# Fitting a minibinder to a helix-turn-helix protein

How does a small protein cover exposed leucines while satisfying the charged side chains around them? Burying nonpolar surface is favorable, but stripping water from a charge is costly unless a partner replaces it. This site, on a helix-turn-helix domain-containing protein from Actinomycetes, poses both problems to a 69-residue minibinder.

Target: MDTAPLVTAVPPRHLYRVPEAMRLLALSRSVIYELMRAGRLKFVKEGRATRIPATAIKNYLELLDQEAGGCYGETA

Starting binder: SAEVERLLRALERTDAPYVMVMIGFRLVRHRSRRAREVMRMALEKADRMEGMPEPFREQLRKNQRRLNQ

A model of the two together, with the target as the first chain:
């Protein structure tokens, strides 16, 4: 079911700053920005600040899950 | 298996929620009794960690359910 949600009606419980996302994902700032440019990590702008909703992190982990399943091979 | 034992050692060393999730993805691929045991250990570790954010915990639970099927 890929129904688009009402984004503004159900805000995430927490918005992460980029340094926080870097720590949680163990990724460099440049990689975080590449994920955002590629559309793999959703973000919002609040004025000049970039915020990463908790739902964006959840959706990114789901993408990795799907890709891991699609790359399922014979080797461990 | 040698790879599952390497994943266990990596699990014991990490404090990063993301790395724990990546280990979980690898464990699902092995589909063995030992992999199920290591996955249980990962969830036990996650339950004791302060600062394990819900998205990472949810993904670990999903990995466990898939491994237990």

Every structure and outcome here is a computed prediction, with no laboratory measurement behind it. Each step mutates the current lead, the best design so far, and its mutations carry forward only if the variant takes over. Residues belong to the binder unless marked as the target's.

## R31K

R31 sits in a loop, with no steady target contact. Is it true that R31K changes binding very little?

True: predicted binding is about the same, and the starting design stays. Lysine keeps the positive charge and likewise finds no lasting partner.

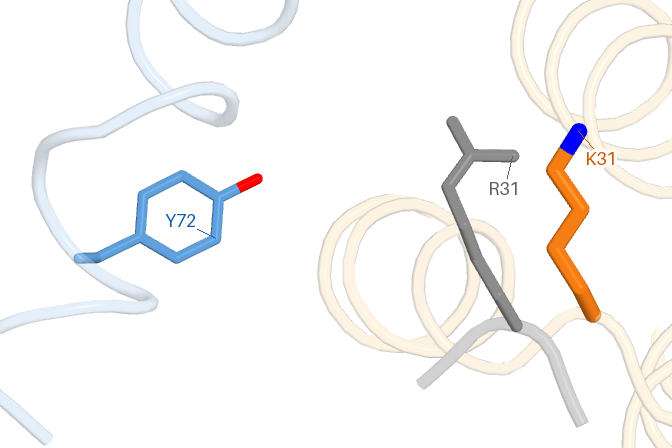
R31K and target Y72, with the old side chain gray, the new one orange and target residues blue. Only one of the repeated predictions is pictured each time, with dashes for its possible hydrogen bonds; the text counts only contacts that most of the models share.

## M52G

M52, in another loop, also lacks a steady contact. Does M52G compromise recognition?

No, predicted recognition improves, and this becomes the current lead. The backbone of G52 hydrogen-bonds to target Y16, although P53 loses its packing against target L24. The loop may settle differently, allowing the new bond.

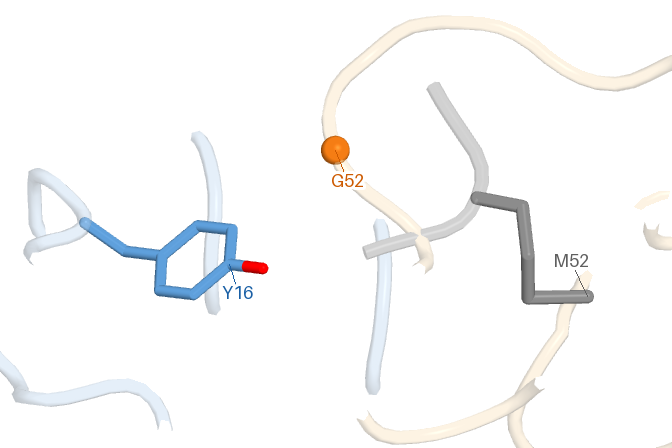
M52G and target Y16, with the old binder overlaid on the new pose.

## Q59K

Q59, on helix 4, grazes target L61, E62 and D65. Would the Q59K variant bind better or worse?

Far worse, by prediction, with no reliable placement on the target. Despite the nearby acids, lysine may be a poor substitute for a neutral amide beside a leucine.

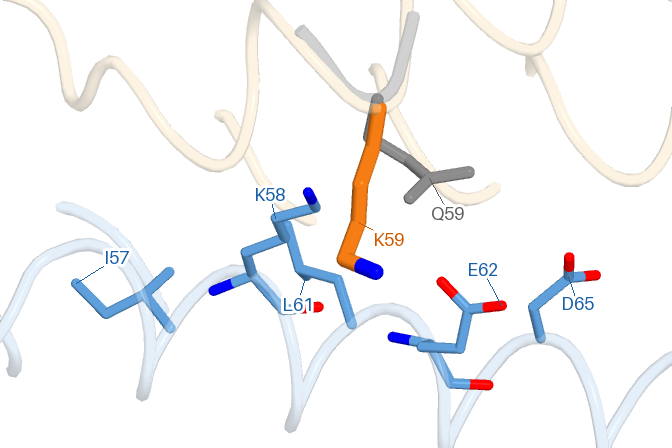
Q59K overlaid on the earlier pose, with target L61, E62 and D65.

## Y18L/F25I/R29L

On helix 2, Y18 rests against target L25 and L64 and shares a backbone hydrogen bond with target L24. F25 lies against target L64 and D65, while R29 brushes target A68 and G69. Could Y18L/F25I/R29L boost binding?

No, predicted binding drops sharply, and no dependable complex emerges. Losing two aromatic rings may spoil the fit, but no single mutation can be blamed.

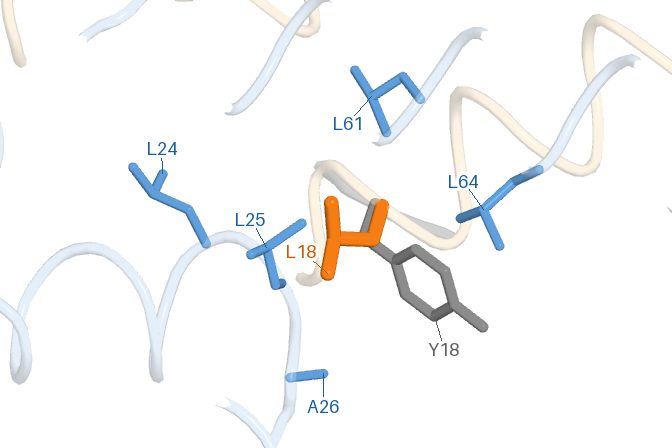
Y18L overlaid on the earlier pose, with target L24, L25 and L64.

## F25I/G52F

F25 covers target L64 and D65, and G52 bonds to target Y16. Does F25I/G52F improve, impair or maintain binding?

It is predicted to impair binding severely, leaving the arrangement uncertain. F25I has now featured in two losses, hinting that branched isoleucine cannot replace the flat ring, though neither step isolates it.

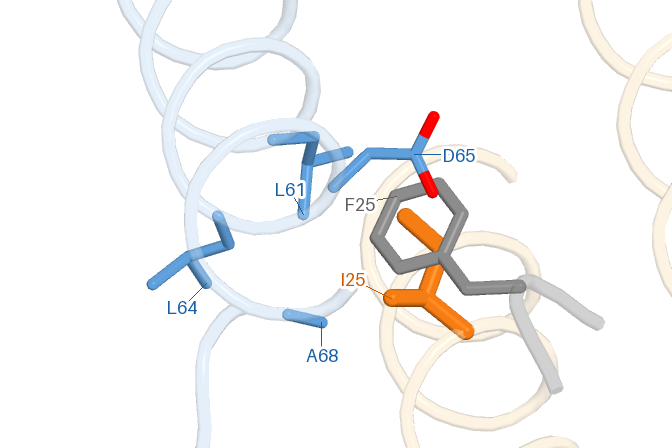
F25I with target L61, L64, D65 and A68.

## G52S/F56A

G52 holds target Y16 through its backbone, while F56, on helix 4, nestles among target L24, L25, I57 and L61. Does G52S/F56A give better affinity?

No, computed affinity is much poorer, with no clear binding mode. Alanine probably leaves that nonpolar cluster unfilled, although serine may contribute to the loss.

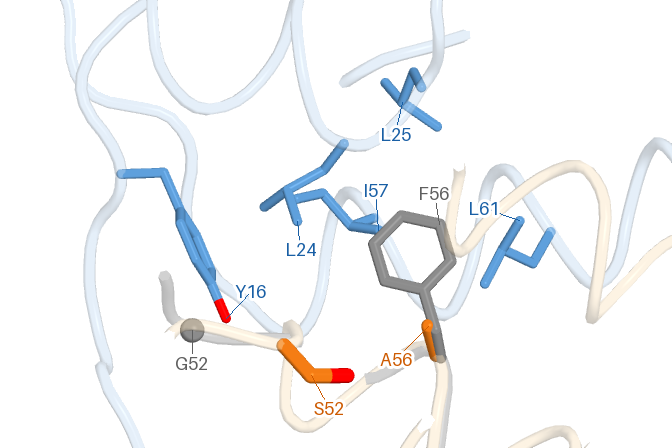
G52S/F56A overlaid on the earlier pose, with target Y16, L24, L25, I57 and L61.

## P17V/R26Y/F56V

On helix 2, P17 leans on target L24 and R26 has no steady partner. F56 fills the nonpolar cluster. Is it true that P17V/R26Y/F56V changes little?

False: predicted binding deteriorates greatly, and the binder has no reliable position. Valine is nonpolar but perhaps too short at 56; the other mutations cloud that reading.

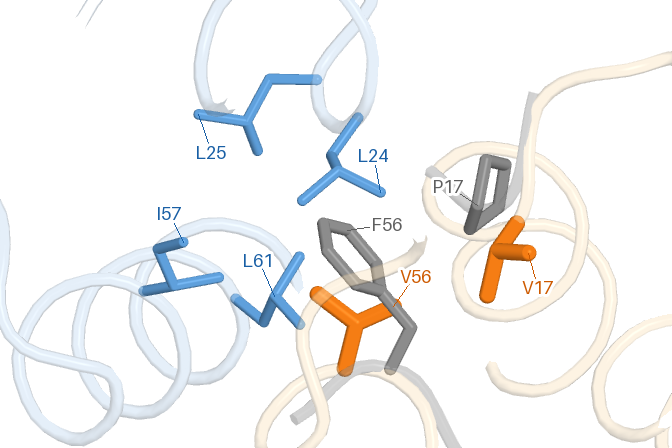
P17V/F56V overlaid on the earlier pose, with target L24, L25, I57 and L61.

## A16T/P53L

Loop residues A16 and P53 only skim target A26 and L24, respectively. Does A16T/P53L compromise recognition?

No, modelled recognition improves, and both mutations carry forward. T16 now sits against target A26, while L53 lightly touches target Y16 and L24. Threonine's extra bulk may close a gap, though the credit could belong to either mutation.

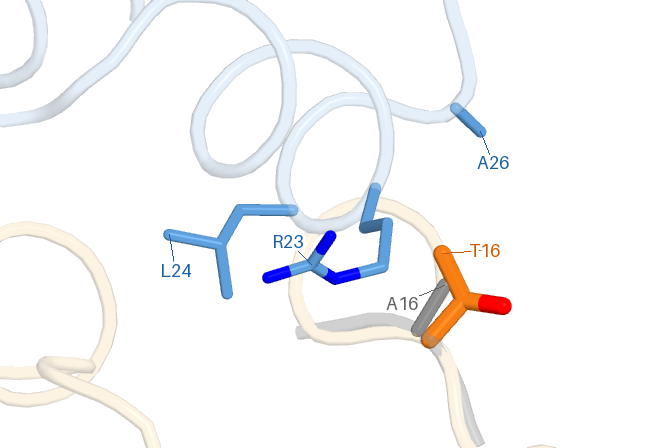
A16T with target R23, L24 and A26.

## Q59K

In the current lead, Q59 rests on target L61 and hydrogen-bonds to target D65. Would Q59K bind better or worse in this setting?

Far worse again in the prediction, without a trustworthy pose. Two isolated tests suggest that glutamine's shape and hydrogen bonding suit this spot better than a positive charge.

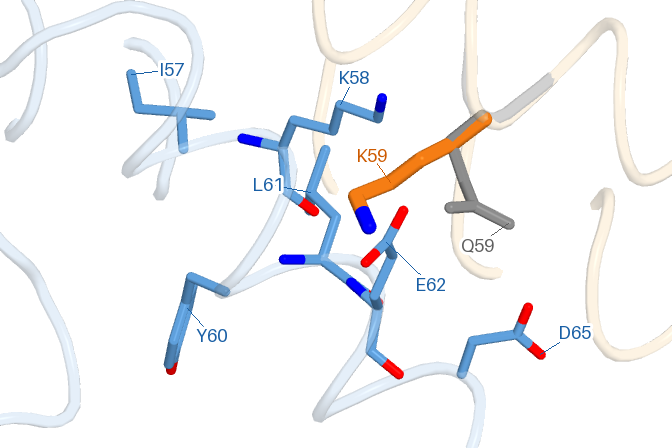
Q59K overlaid on the earlier pose, with target K58, L61, E62 and D65.

## G52L/E54Y/K62H

G52 bonds to target Y16. On helix 4, E54 grazes that same tyrosine and K62 forms a salt bridge with target D65. Could G52L/E54Y/K62H strengthen binding?

No, expected binding falls steeply, and the new contacts are unresolved. Histidine, shorter and mostly neutral, probably cannot keep the salt bridge, but the other mutations may matter too.

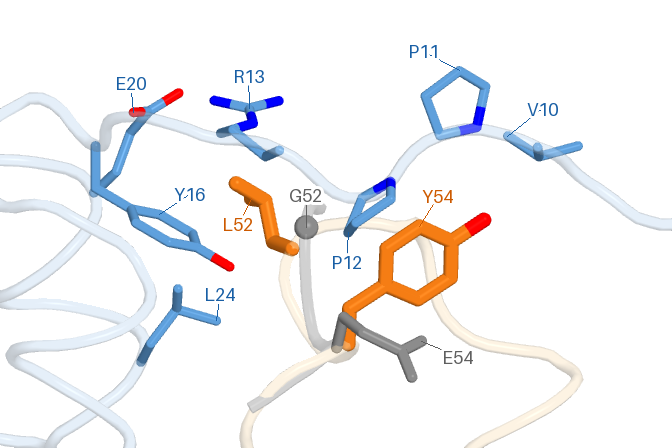
G52L/E54Y overlaid on the earlier pose, with target R13, Y16, E20 and L24.

## P17I/E58N

P17 presses against target L24, and E58, on helix 4, just reaches target K58. Does P17I/E58N improve, impair or maintain binding?

It greatly impairs predicted binding, and no convincing complex forms. Proline may help shape the start of helix 2, and asparagine gives up a charge complementary to the target's lysine. Either could account for the loss.

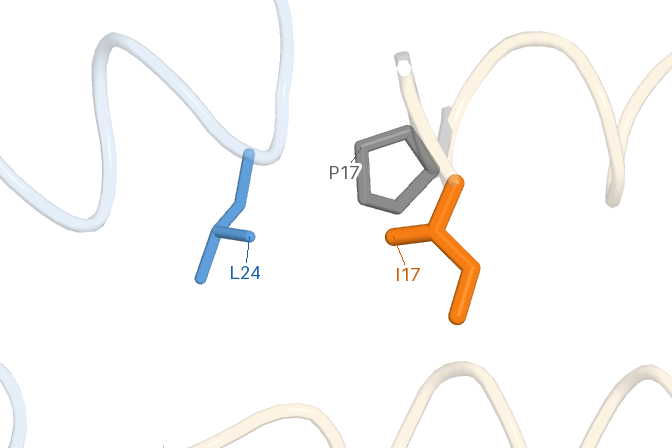
P17I overlaid on the earlier pose, with target L24.

## P55N/E58P

P55, early in helix 4, fits against target A54, I57 and K58, and E58 brushes that lysine. Does P55N/E58P raise affinity?

No, predicted affinity is far lower, with no settled pose. Proline is comfortable in a helix's first turn but disruptive further along, so this pair may distort the helix as well as remove nonpolar contact.

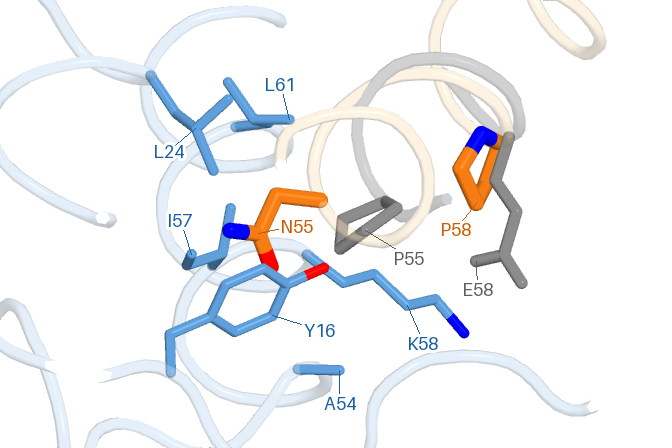
P55N/E58P overlaid on the earlier pose, with target A54, I57 and K58.

## Y18G/S32T

Y18 contacts target L25 and bonds backbone to backbone with target L24. Loop residue S32 has no steady contact. Is it true that Y18G/S32T makes little difference?

False: predicted binding improves, giving a new lead. G18 keeps the backbone bond, and T32 stays unengaged. The ring appears dispensable, but the contacts do not explain the gain.

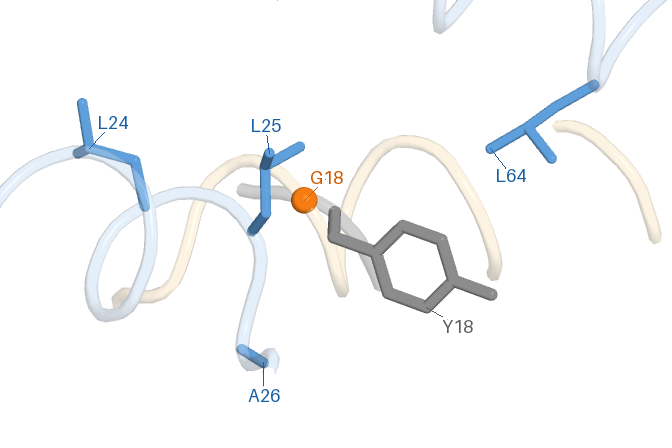
Y18G with target L24, L25, A26 and L64.

## R29D/L53V

R29 now has no steady partner, while L53 lies against target L24. Does R29D/L53V compromise recognition?

Yes, modelled recognition suffers badly. The binder shifts, V53 only skims target Y16 and L24, and P55 loses its packing with target A54. Valine may lack the reach, and the charge reversal at 29 could also contribute.

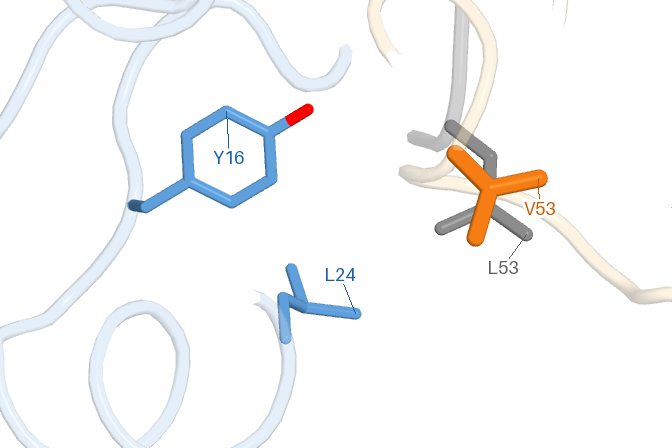
L53V with target Y16 and L24.

## F25L/R29L

F25 still covers target L64 and D65, and R29 remains unpaired. Would F25L/R29L bind better or worse?

Much worse, as computed, with no dependable placement. Leucine may lack the ring's broad surface. However, every variant at 29 has also lost, so that mutation cannot be dismissed.

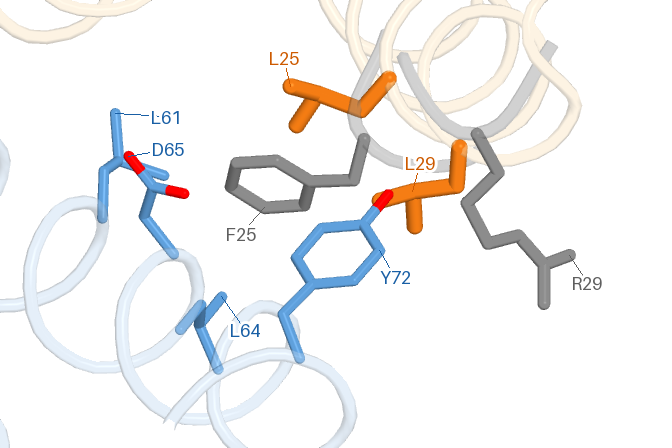
F25L/R29L overlaid on the earlier pose, with target L61, L64, D65 and Y72.

## G18R/F56Y

G18 bonds to the backbone of target L24, and F56 sits among target L24, L25, I57 and L61. Could G18R/F56Y boost binding?

No, predicted binding is far weaker and the pose uncertain. Tyrosine may push a hydroxyl into nonpolar surroundings, or arginine may bring an unwelcome charge beside the leucines.

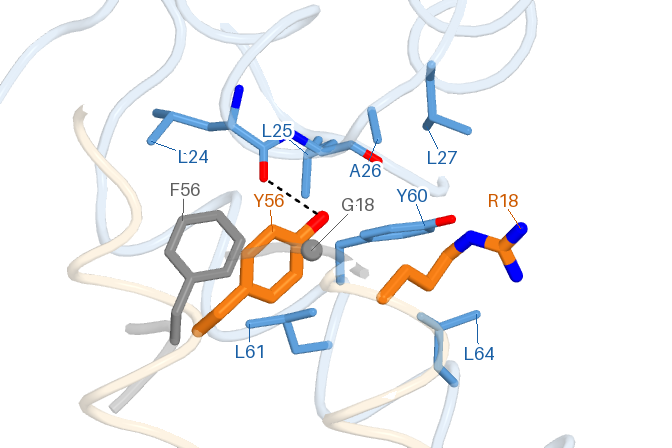
G18R/F56Y with target L24, L25, L61 and L64.

## P55L/R66L

P55 meets target A54, I57 and K58. Further along helix 4, R66 forms a salt bridge with target D65. Does P55L/R66L improve, impair or maintain binding?

It is expected to impair binding heavily, and no clear arrangement emerges. Leucine cannot form the salt bridge and may fit poorly where compact proline sat.

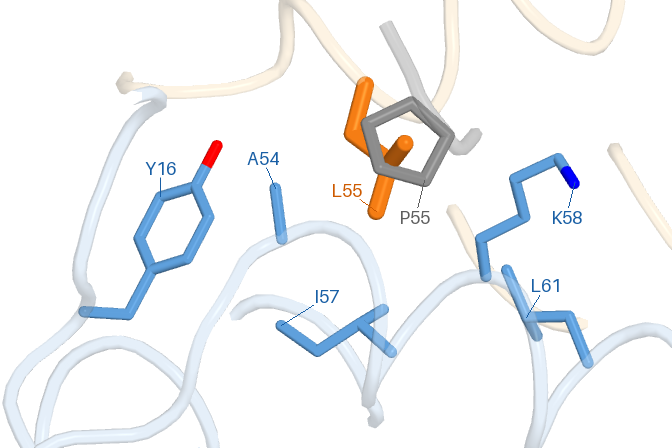
P55L with target A54, I57 and K58.

## G52L/F56K

G52 bonds to target Y16, and F56 occupies the nonpolar cluster. Does G52L/F56K give better affinity?

No, modelled affinity is far poorer, without a credible pose. Burying lysine's charge among leucines is the likeliest cost, although G52L is never tested alone.

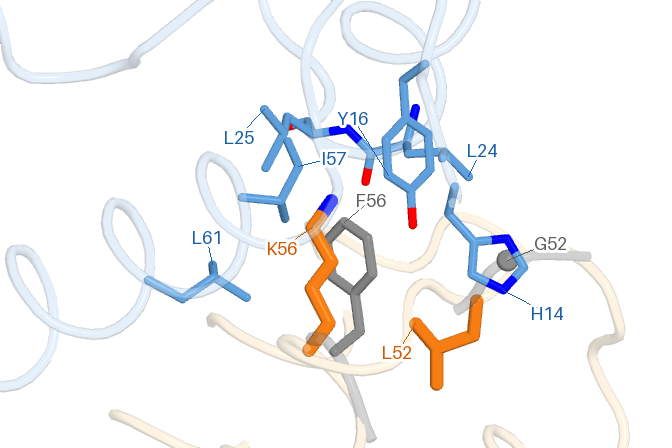
G52L/F56K overlaid on the earlier pose, with target Y16, L24, L25, I57 and L61.

## L8A/M22K/G52H

L8, on helix 1, has no steady target contact. M22, on helix 2, rests on target L64, and G52 bonds to target Y16. Is it true that L8A/M22K/G52H leaves binding nearly unchanged?

False: predicted binding improves, and all three are kept. H52 retains the backbone bond while settling against target H14 and Y16, and E58 gains packing with target K58. A8 stays unengaged, and K22 only grazes target L64. Histidine's added contact is a plausible but unisolated cause.

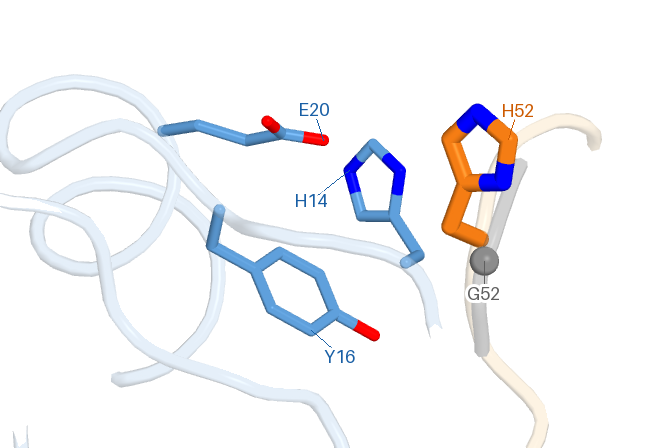
G52H with target H14, Y16 and E20.

## Which design comes out ahead?

The overall best carries L8A/A16T/Y18G/M22K/S32T/M52H/P53L. It is predicted to bind far better than the start, through a confidently modelled interface.

Final binder: SAEVERLARALERTDTPGVMVKIGFRLVRHRTRRAREVMRMALEKADRMEGHLEPFREQLRKNQRRLNQ

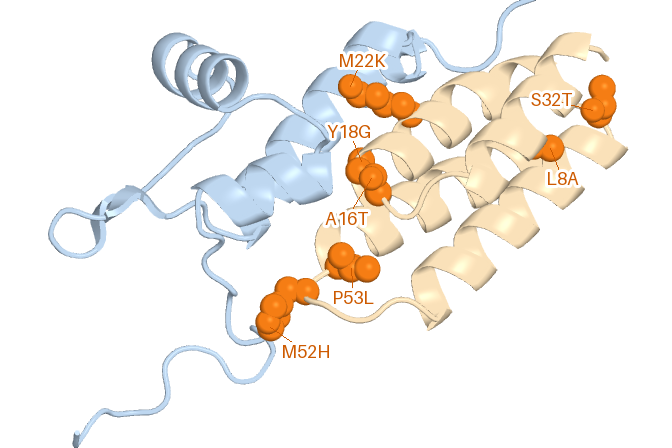
The final complex, target pale blue and binder pale orange, with side chains that differ from the start as orange spheres.

## What does this target want from a binder?

The predictions favor a nonpolar center: F56 among target L24, L25, I57 and L61, and F25 against target L64, D65 and A68. Around it, T16, P17 and L53 enclose target L24, while compact P55 meets target A54, I57 and K58.

They also favor matched polar partners. Target D65 takes a hydrogen bond from neutral Q59 and salt bridges from K62 and R66, and target K58 pairs with E58. Positions 18 and 52 bond through their backbones; glycine suffices at 18, while histidine at 52 adds contact with target H14 and Y16.

The clearest thing to avoid is lysine at 59. Replacing either of those phenylalanines or interface prolines, shortening L53 or removing salt-bridging charges also accompanies large predicted losses, though always alongside other mutations.